Engineer: The target is the carboxymuconolactone decarboxylase-like domain-containing protein, with this sequence: MTPDVPDRAALAQLAPRLARLAEETLFGDIWQRPTLSARERSLITLAILASLGWVQQLPWHIAFARQNGLSRDELEELFTHLAFYAGLPAAVTAVGYLPPREEVTPCR
The starting nanobody, numbered sequentially along its chain, is: EVQLVESGGGLVQAGGSLRLFCAASGFTFSDYVMAWLRQAPGKRREWVALIISDGDAIYADSVKDRFTISRDNAKNTVSLQMNSLKPEDTAIYFCARRDQPFLDLWGQGTQVTVSS

A model of the two together, with the target as the first chain:
């Protein structure tokens, strides 16, 4: 059975060098470099995770992408685009993790 | 000072409902994704639901349409409304803070027991 979500302590105990690389190098350095924005990095990361079937990581990176300025509509478009390059099953799986479409409320 | 405290656990009959609460203190609550996880006896801890600062939520397949996560950024609380409870939902439920790439702050947990 694949682990659902490793926490900091769990990953550090299981693989301390990997945990340090993820925290300090990947998220603390690479993600902070200005050449690509955090928004652009989230698009790339989600496309890879969805295409390779890393479904345990998708919900967390969807939430992170929202924090980085991507809208639900933009994420839906990303996964729709993905279907034509990585396959419909990968796209449908990823879309299944998006929050429900917001109901349109008349302007007040 | 920095902490999460869960409450609302208890014993409930299958088909029933229960509402869990999580109070956050010591950090800027509205900046963080918050989550509920659970751990049944002899099983690995599993993700249940997460909620983004704007209130949008994502659910694990096993609880989708039965559970609702919500947050009140003014009161620094996260709650989990659990409906149509099944014996399989029996677990210790944990509130957690997400600071990518990790869940880095945890509550002590609250026991939920669903009798058949």
């Amino acid at each position: 059975m694949t682990p659902d979500v490793p926490d900091r302590a769990a990953l550090a105990q299981l693989a301390p060098r990997l945990a340090r690389l993820a925290e300090e190098t990947l998220f603390g350095d690479i993600w902070q470099r200005p050449t690509l924005s955090a928004r652009e990095r989230s698009l790339i990361t989600l496309a890879i995770l969805a295409s390779l079937g890393w479904v345990q990581q998708l919900p967390w990176h969807i939430a992170f992408a929202r924090q980085n300025g991507l809208s639900r509509d933009e994420l839906e478009e990303l996964f729709t685009h993905l279907a034509f390059y990585a396959g419909l099953p990968a796209a449908v799986t990823a879309v299944g993790y998006l929050p429900p479409r917001e109901e349109v409320t008349p302007c007040r | 000072e920095v902490q999460l405290v869960e409450s609302g656990g208890g014993l409930v009959q299958a088909g029933g409902s229960l509402r869990l609460f999580c109070a956050a203190s010591g950090f800027t609550f509205s900046d963080y994704v918050m989550a509920w996880l659970r751990q049944a006896p002899g099983k690995r801890r599993e993700w249940v639901a997460l909620i983004i600062s704007d209130g949008d939520a994502i659910y694990a397949d096993s609880v989708k349409d039965r559970f609702t996560i919500s947050r009140d950024n003014a009161k620094n609380t996260v709650s989990l409304q659990m409906n149509s409870l099944k014996p399989e939902d029996t677990a210790i439920y944990f509130c957690a803070r997400r600071d990518q790439p990790f869940l880095d702050l945890w509550g002590q947990g609250t026991q939920v027991t669903v009798s058949s």
Every verdict on binding here, like every structure, comes from computational prediction and not from an experiment.
True or false: combining R98I, P101V, L103N and D104W in CDR3 would cost the binder some of its predicted binding.

Analyst: True; a plain loss is predicted, so the starting design remains the parent. In the parent, the binder's Arg98 and Leu103 both touch target Trp60, and Asp104 forms a salt bridge with target Arg8. Ile98 moves to Phe64, Asn103 to Arg8, and Trp104 to Asp7 and Trp60. Val101 keeps Phe27 and adds Trp60 and His61. The pose shifts too. Losing the charge pairing with Arg8 may contribute, but the four mutations can't be separated.

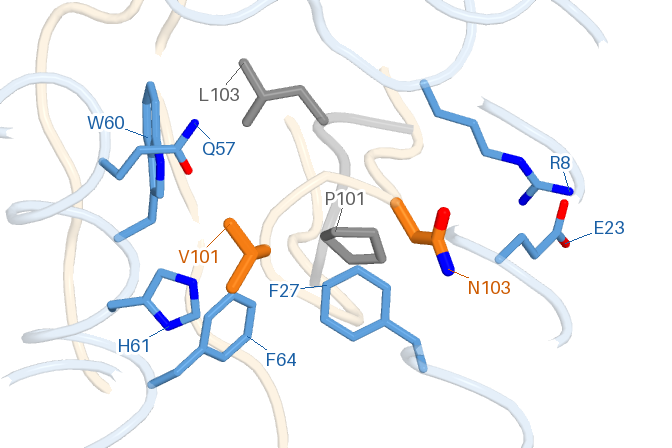
Close-up of P101V and L103N near target Arg8, Phe27, Trp60 and His61, with old side chains gray, new ones orange and the target's residues blue. The close-ups each come from a single predicted structure, whose polar contacts are dashed; the text goes by what most predictions agree on, which may be fewer bonds.

Engineer: If I introduce I52W and D54R in CDR2 together with R98Y in CDR3, does predicted binding go down?

Analyst: Yes, it drops by a large margin, and the parent is kept. Ile52 rests on target Ala63 and Arg66, Asp54 pairs its charge with Arg66, and Arg98 touches Trp60. The model finds no reliable placement for the variant, so there are no new contacts to compare. A likely contributor is D54R, which sets a positive charge against the positive Arg66.

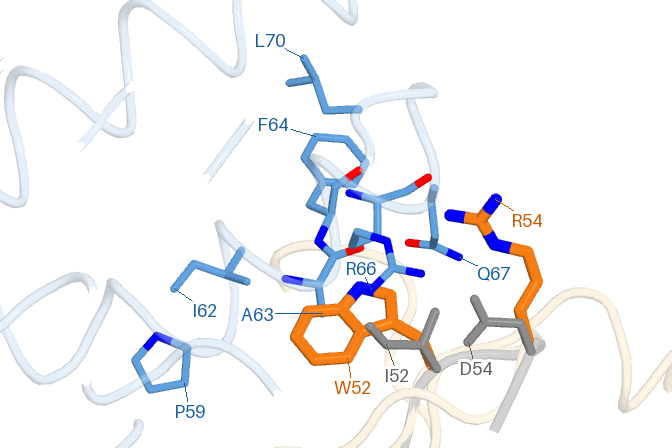
Close-up of I52W and D54R, with the variant laid onto the parent's pose, near target Ala63, Arg66 and Gln67.

Engineer: Is it correct to say that the variant with L50F, A57I, R98I and L103Q outperforms the parent in predicted binding?

Analyst: Incorrect; it is predicted to be on par, and the parent isn't replaced. Phe50 keeps all of Leu50's contacts, with target Pro59, Trp60 and Ala63. Residue 57 sits at the edge near Pro99 before and after. Ile98 trades Trp60 for Phe64, while Gln103 loses Leu103's hold on Trp60. The pose shifts, and Val33 gains a backbone hydrogen bond to Gln67. Such gains may offset the losses.

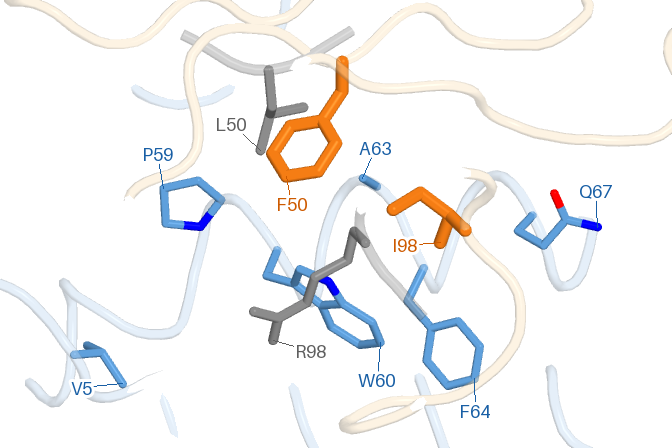
Close-up of L50F and R98I near target Pro59, Trp60, Ala63 and Phe64.

Engineer: Classify the effect of D31A, Y32W, D54S and F102L on predicted affinity: enhancing, neutral or detrimental?

Analyst: Detrimental, and strongly so in the predictions; the parent stays. Asp31 reaches target Gln67 through its backbone, and Tyr32 only grazes that residue. Asp54 holds Arg66 by charge, and Phe102 sits against Arg8, Leu11, Ala19 and Glu23. No dependable pose emerges for the variant. Serine can't replace Asp54's negative charge, which may matter, though the set doesn't isolate it.

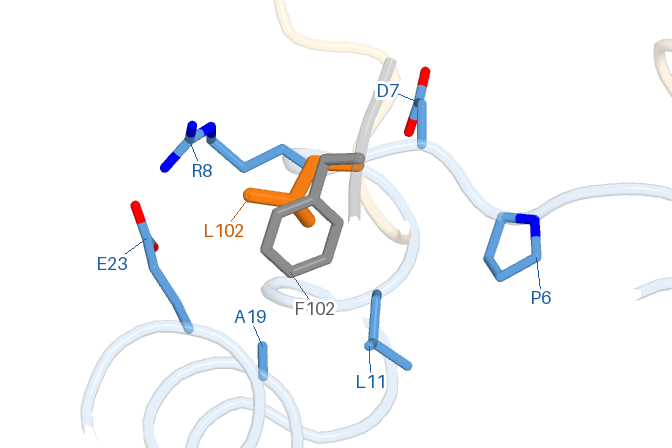
Close-up of F102L, with the variant laid onto the parent's pose, near target Arg8, Leu11, Ala19 and Glu23.

Engineer: True or false: A57L, R98M, F102A and L103H would cost the binder some predicted binding.

Analyst: True; the predicted loss is large, and the parent carries on. Ala57 is peripheral, Arg98 and Leu103 contact target Trp60, and Phe102 fills the area around Arg8, Leu11, Ala19 and Glu23. The variant's pose is too uncertain to read. Alanine is much smaller than phenylalanine, so F102A probably gives up contact there, but its share of the loss is unknown.

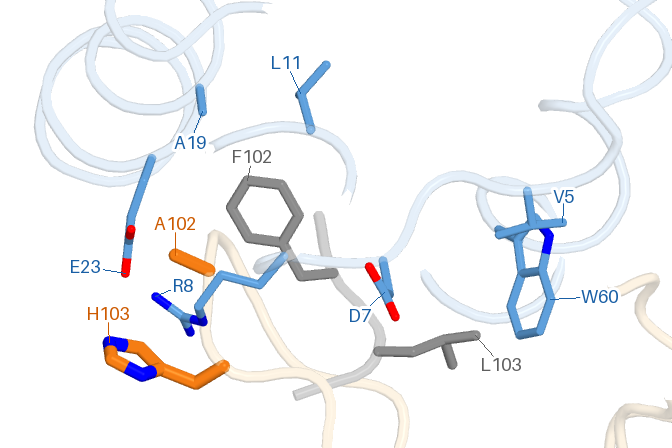
Close-up of F102A and L103H, with the variant laid onto the parent's pose, near target Arg8, Leu11, Glu23 and Trp60.

Engineer: If I introduce P101L alone, does predicted binding go down?

Analyst: Yes, sharply, and here one mutation accounts for the whole predicted drop. The parent remains. Pro101, in CDR3, rests against target Phe27. Leucine is also greasy, so lost hydrophobicity is a poor explanation; its greater bulk may not fit. With no trustworthy pose for the variant, that stays an inference.

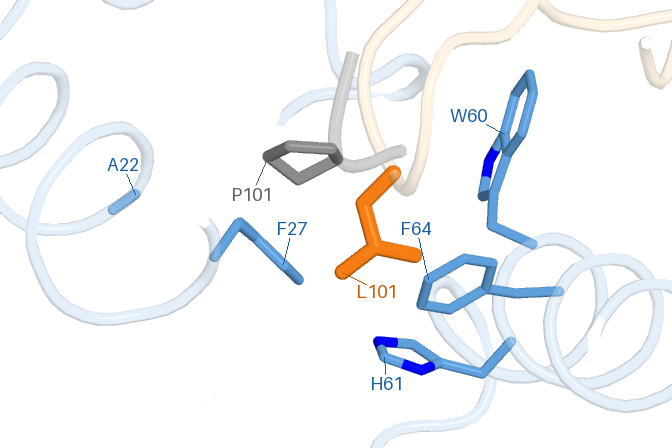
Close-up of P101L near target Phe27, Trp60, His61 and Phe64.

Engineer: Is it correct to say that the variant with I52L, D54Q, D56P and P101R outperforms the parent in predicted binding?

Analyst: Incorrect; it is predicted to fall far short, so the parent holds its place. Asp54 and Asp56 both form salt bridges with target Arg66, Ile52 touches Ala63 and Arg66, and Pro101 meets Phe27. The prediction gives no clear pose afterwards. Removing both acids leaves neither position able to pair with Arg66's charge, a plausible part of the loss.

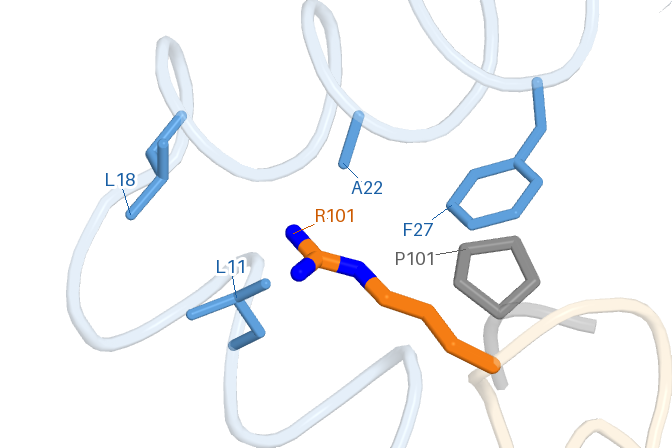
Close-up of P101R, with the variant laid onto the parent's pose, near target Leu11, Ala22 and Phe27.

Engineer: Classify the predicted effect of Y32E, I52V and L103F on affinity: enhancing, neutral or detrimental?

Analyst: Detrimental, by a wide margin in the predictions; the parent is unchanged. Tyr32 makes only marginal contact with target Gln67, Ile52 lies on Ala63 and Arg66, and Leu103 on Trp60. I52V is a small trim, and L103F stays hydrophobic. The model can't settle the variant's position, and the parent's contacts alone don't explain so large a fall.

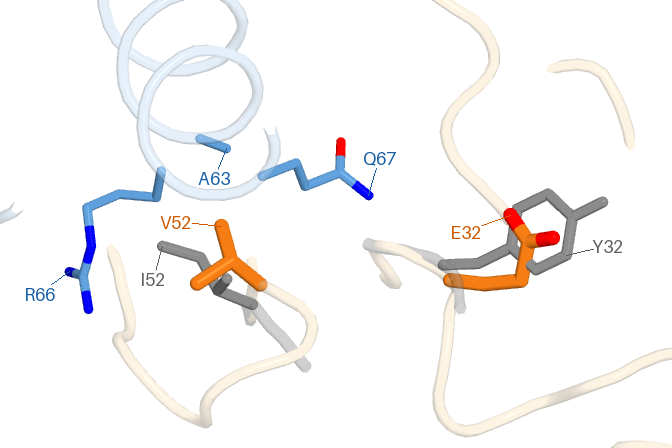
Close-up of I52V and Y32E, with the variant laid onto the parent's pose, near target Ala63, Arg66 and Gln67.

Engineer: True or false: D31E, D56N, F102L and D104K would cost the binder some predicted binding.

Analyst: True; a large loss is predicted, and the parent is retained. Asp31 bonds to target Gln67 through its backbone, Asp56 pairs with Arg66, Phe102 covers Arg8, Leu11, Ala19 and Glu23, and Asp104 pairs with Arg8. No firm pose is available for the variant. D104K likely hurts by turning an attraction to Arg8 into a repulsion, but it isn't tested alone.

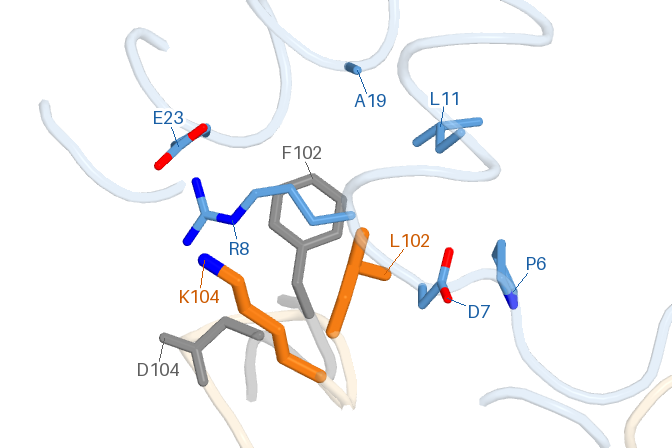
Close-up of F102L and D104K, with the variant laid onto the parent's pose, near target Asp7, Arg8, Leu11 and Glu23.

Engineer: If I introduce L50A, D56K and I58V, all in CDR2, does predicted binding go down?

Analyst: Yes, it drops heavily, and the parent stays in use. Leu50 covers target Pro59, Trp60 and Ala63; Ile58 touches Pro59, Ile62, Tyr97 and Pro99. Asp56 contacts Pro99 and forms a salt bridge with Arg66. The variant's binding mode is unresolved. Lysine at 56 would place like charges together at Arg66, one probable problem among three mutations.

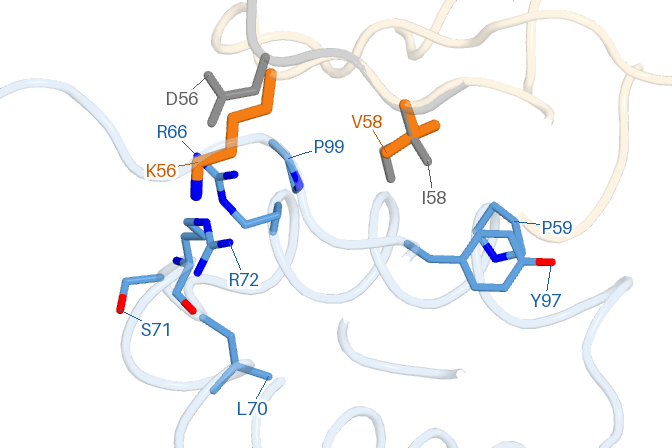
Close-up of I58V and D56K, with the variant laid onto the parent's pose, near target Pro59, Arg66, Tyr97 and Pro99.

Engineer: Is it correct to say that the F102R variant outperforms the parent in predicted binding?

Analyst: Incorrect; it is predicted to be far weaker, and this time the mutation stands alone. The parent is kept. Phe102 contacts target Arg8, Leu11, Ala19 and Glu23. Arginine replaces an uncharged aromatic with a positive charge near Arg8, which is probably unfavorable despite the acidic Glu23 nearby. The variant yields no pose solid enough to check this.

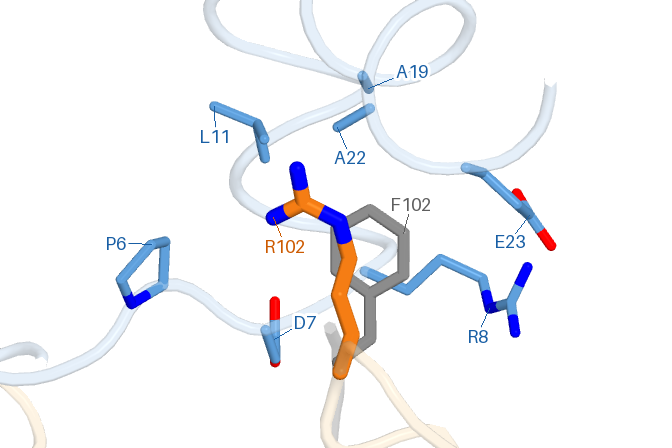
Close-up of F102R, with the variant laid onto the parent's pose, near target Arg8, Leu11, Ala19 and Glu23.

Engineer: Classify the predicted effect of D31S, V33M, A35I and A57E on affinity: enhancing, neutral or detrimental?

Analyst: Detrimental, again by a large predicted margin, so the parent doesn't change. Asp31's bond to target Gln67 comes from its backbone; Val33 sits on Ala63 and Gln67, Ala35 on Trp60, and Ala57 at the margin by Pro99 and Pro100. V33M and A35I both add bulk, so crowding is possible, but the variant's pose is too unclear to confirm it.

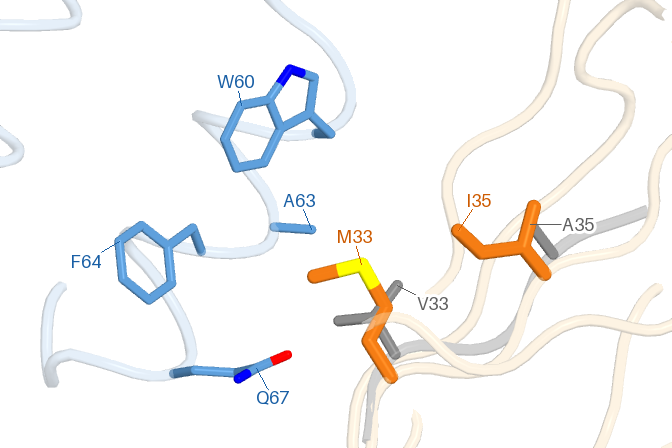
Close-up of V33M and A35I near target Trp60, Ala63, Phe64 and Gln67.

Engineer: True or false: V33I, I52V and D99K would cost the binder some predicted binding.

Analyst: False; it is predicted to gain binding, and all three mutations carry forward into a new parent. Ile33 keeps target Ala63 and Gln67 and adds Phe64. Val52 keeps Ala63 and Arg66 and adds Gln67. Residue 99 has no lasting contact before or after. Leu103 also gains a backbone-to-backbone hydrogen bond with Arg8, while Gln100 loses its bond to His61. Ile33's extra hydrophobic reach may help, though credit belongs to the set.

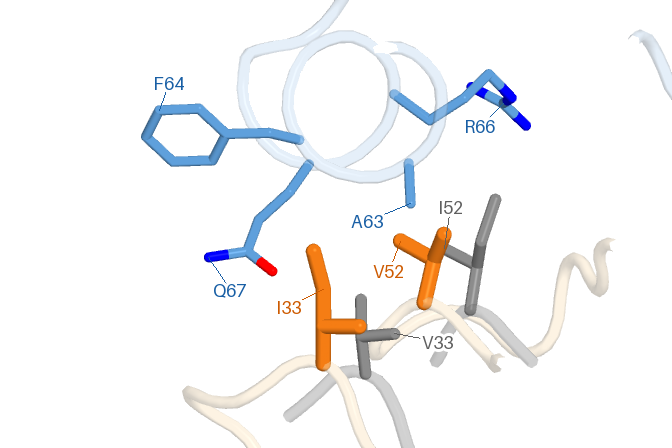
Close-up of I52V and V33I near target Ala63, Phe64, Arg66 and Gln67.

Engineer: If I introduce R98M alone into this new parent, does predicted binding go down?

Analyst: No, it goes up, and R98M joins the parent. Met98 still rests on target Trp60, as Arg98 did. Elsewhere, the binder's Ser53 gains hydrogen bonds to Gln67 from both its backbone and its side chain. An uncharged, flexible side chain may simply suit the face of Trp60 better than a charged one.

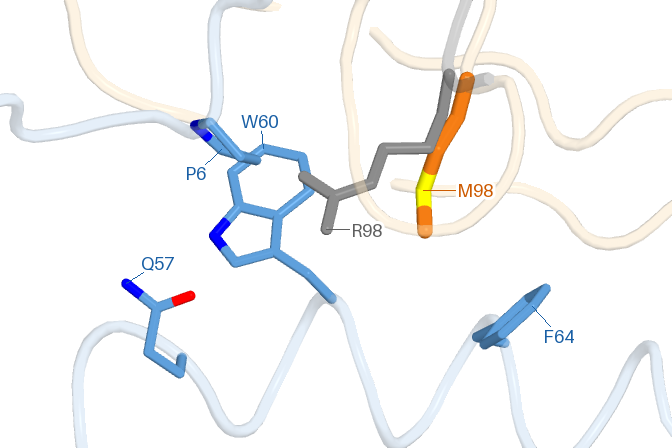
Close-up of R98M near target Pro6, Trp60 and Phe64.

Engineer: Is it correct to say that the variant with Y32N, I33F, L50D and S53F outperforms the parent in predicted binding?

Analyst: Incorrect; it is predicted to do far worse, and the parent stays. Tyr32 barely reaches target Gln67, Ile33 covers Ala63 and Gln67, Leu50 lies on Pro59, Trp60 and Ala63, and Ser53 bonds to Gln67. The variant has no well-defined pose. L50D puts a negative charge among largely hydrophobic neighbors, a likely but unisolated cost.

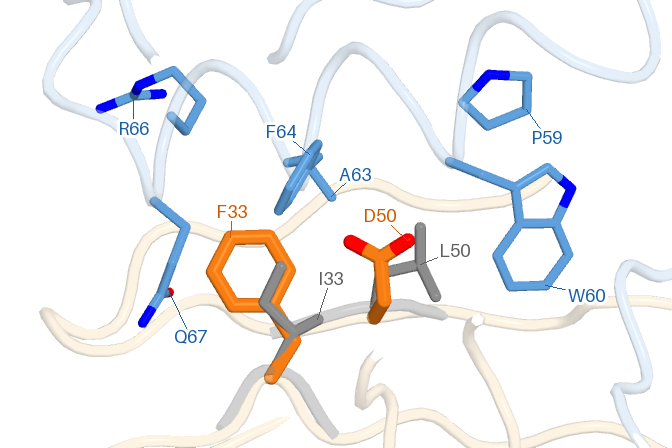
Close-up of I33F and L50D, with the variant laid onto the parent's pose, near target Pro59, Trp60, Ala63 and Gln67.

Engineer: Classify the predicted effect of P101A alone on affinity: enhancing, neutral or detrimental?

Analyst: Neutral in the predictions, so proline and the parent both stay. Pro101 now touches target Phe27, His61 and Phe64. Ala101 keeps the first two and loses Phe64, while neighboring Gln100 gains a hydrogen bond to the backbone of Phe27. Alanine is small, which may be why it is tolerated where leucine, in the earlier parent, isn't.

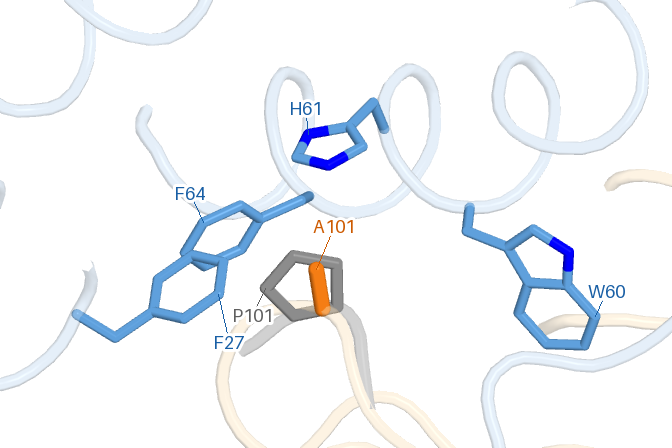
Close-up of P101A near target Phe27, His61 and Phe64.

Engineer: True or false: L50N, S53Y, D56W and M98Q would cost the binder some predicted binding.

Analyst: False; a further gain is predicted, and all four mutations enter the parent. Asn50 gives up Leu50's hydrophobic contacts for a hydrogen bond to the backbone of target Pro59. Tyr53 loses Ser53's bonds to Gln67. Trp56 gives up Asp56's salt bridge with Arg66 but spreads over Ile62, Arg66, Arg72, Leu75 and Pro99, while Asp54 now pairs with Arg66. Gln98 stays on Trp60 and bonds to its backbone. Tryptophan's large aromatic surface probably helps, though the gain is shared.

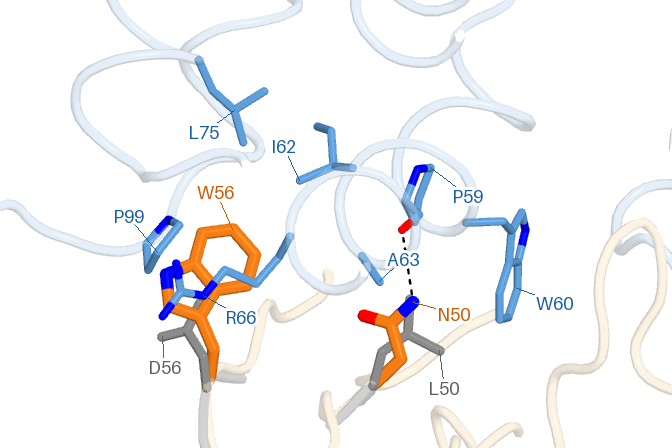
Close-up of D56W and L50N near target Pro59, Ile62, Arg66, Leu75 and Pro99.

Engineer: If I introduce Y32F, I58V, F102P and D104S, does predicted binding go down?

Analyst: Yes, by a large margin, and the parent is left as it is. Phe32 remains marginal at target Gln67. Val58 keeps Pro59 and picks up Ala63 and Tyr97, but loses Ile62 and Pro99. Pro102 only skims Arg8, where Phe102 also covered Leu11, Ala19 and Glu23, and Ser104 loses Asp104's contact with Arg8. The pose shifts. Proline's smaller, nonaromatic side chain likely fills the Phe102 site poorly, but the mutations aren't separated.

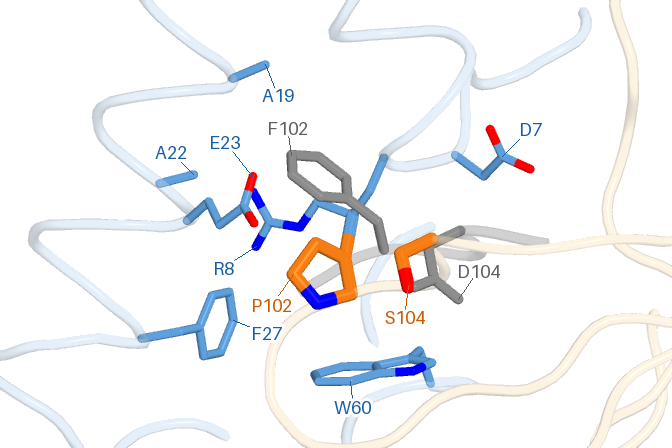
Close-up of F102P and D104S near target Arg8, Ala19, Glu23 and Phe27.

Engineer: Which design finishes as the overall best?

Analyst: The parent from the L50N, S53Y, D56W and M98Q step. It combines V33I, L50N, I52V, S53Y, D56W, R98Q and D99K, and is predicted to bind far better than the starting nanobody.
The final sequence is: EVQLVESGGGLVQAGGSLRLFCAASGFTFSDYIMAWLRQAPGKRREWVANIVYDGWAIYADSVKDRFTISRDNAKNTVSLQMNSLKPEDTAIYFCARQKQPFLDLWGQGTQVTVSS

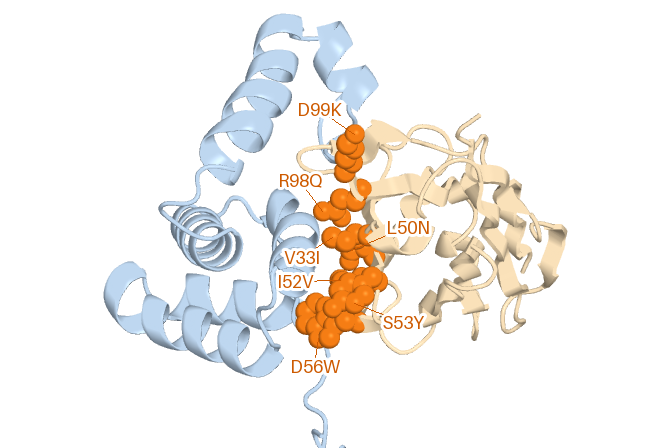
The whole final complex, with the target in pale blue, the binder in pale orange and the side chains that differ from the start as orange spheres.

Engineer: So what does this target want from a binder?

Analyst: The predictions favor a mostly hydrophobic surface with a few well-placed polar groups. In CDR3, keep Phe102 against target Arg8, Leu11, Ala19 and Glu23: arginine fails there alone, and leucine, alanine and proline appear only in losing combinations. Keep residue 101 small beside Phe27; proline and alanine score alike, while leucine alone is costly. At 98, methionine helps on its own, and glutamine belongs to a winning set; both stay on Trp60.

In CDR1 and CDR2, isoleucine at 33 and valine at 52 suit the Ala63 to Gln67 stretch, though they win together and valine at 52 also appears in a losing set. Asparagine at 50 can bond to Pro59's backbone, and tryptophan at 56 covers Ile62 through Pro99; both come from one combined gain. Keep Asp54 for Arg66, since every replacement sits in a losing set.

Avoid placing positive charge at 54, 56 or 104, close to the target's arginines, and be wary of a negative charge at 50. Those warnings rest on combined mutations, so they are sensible expectations, not isolated effects.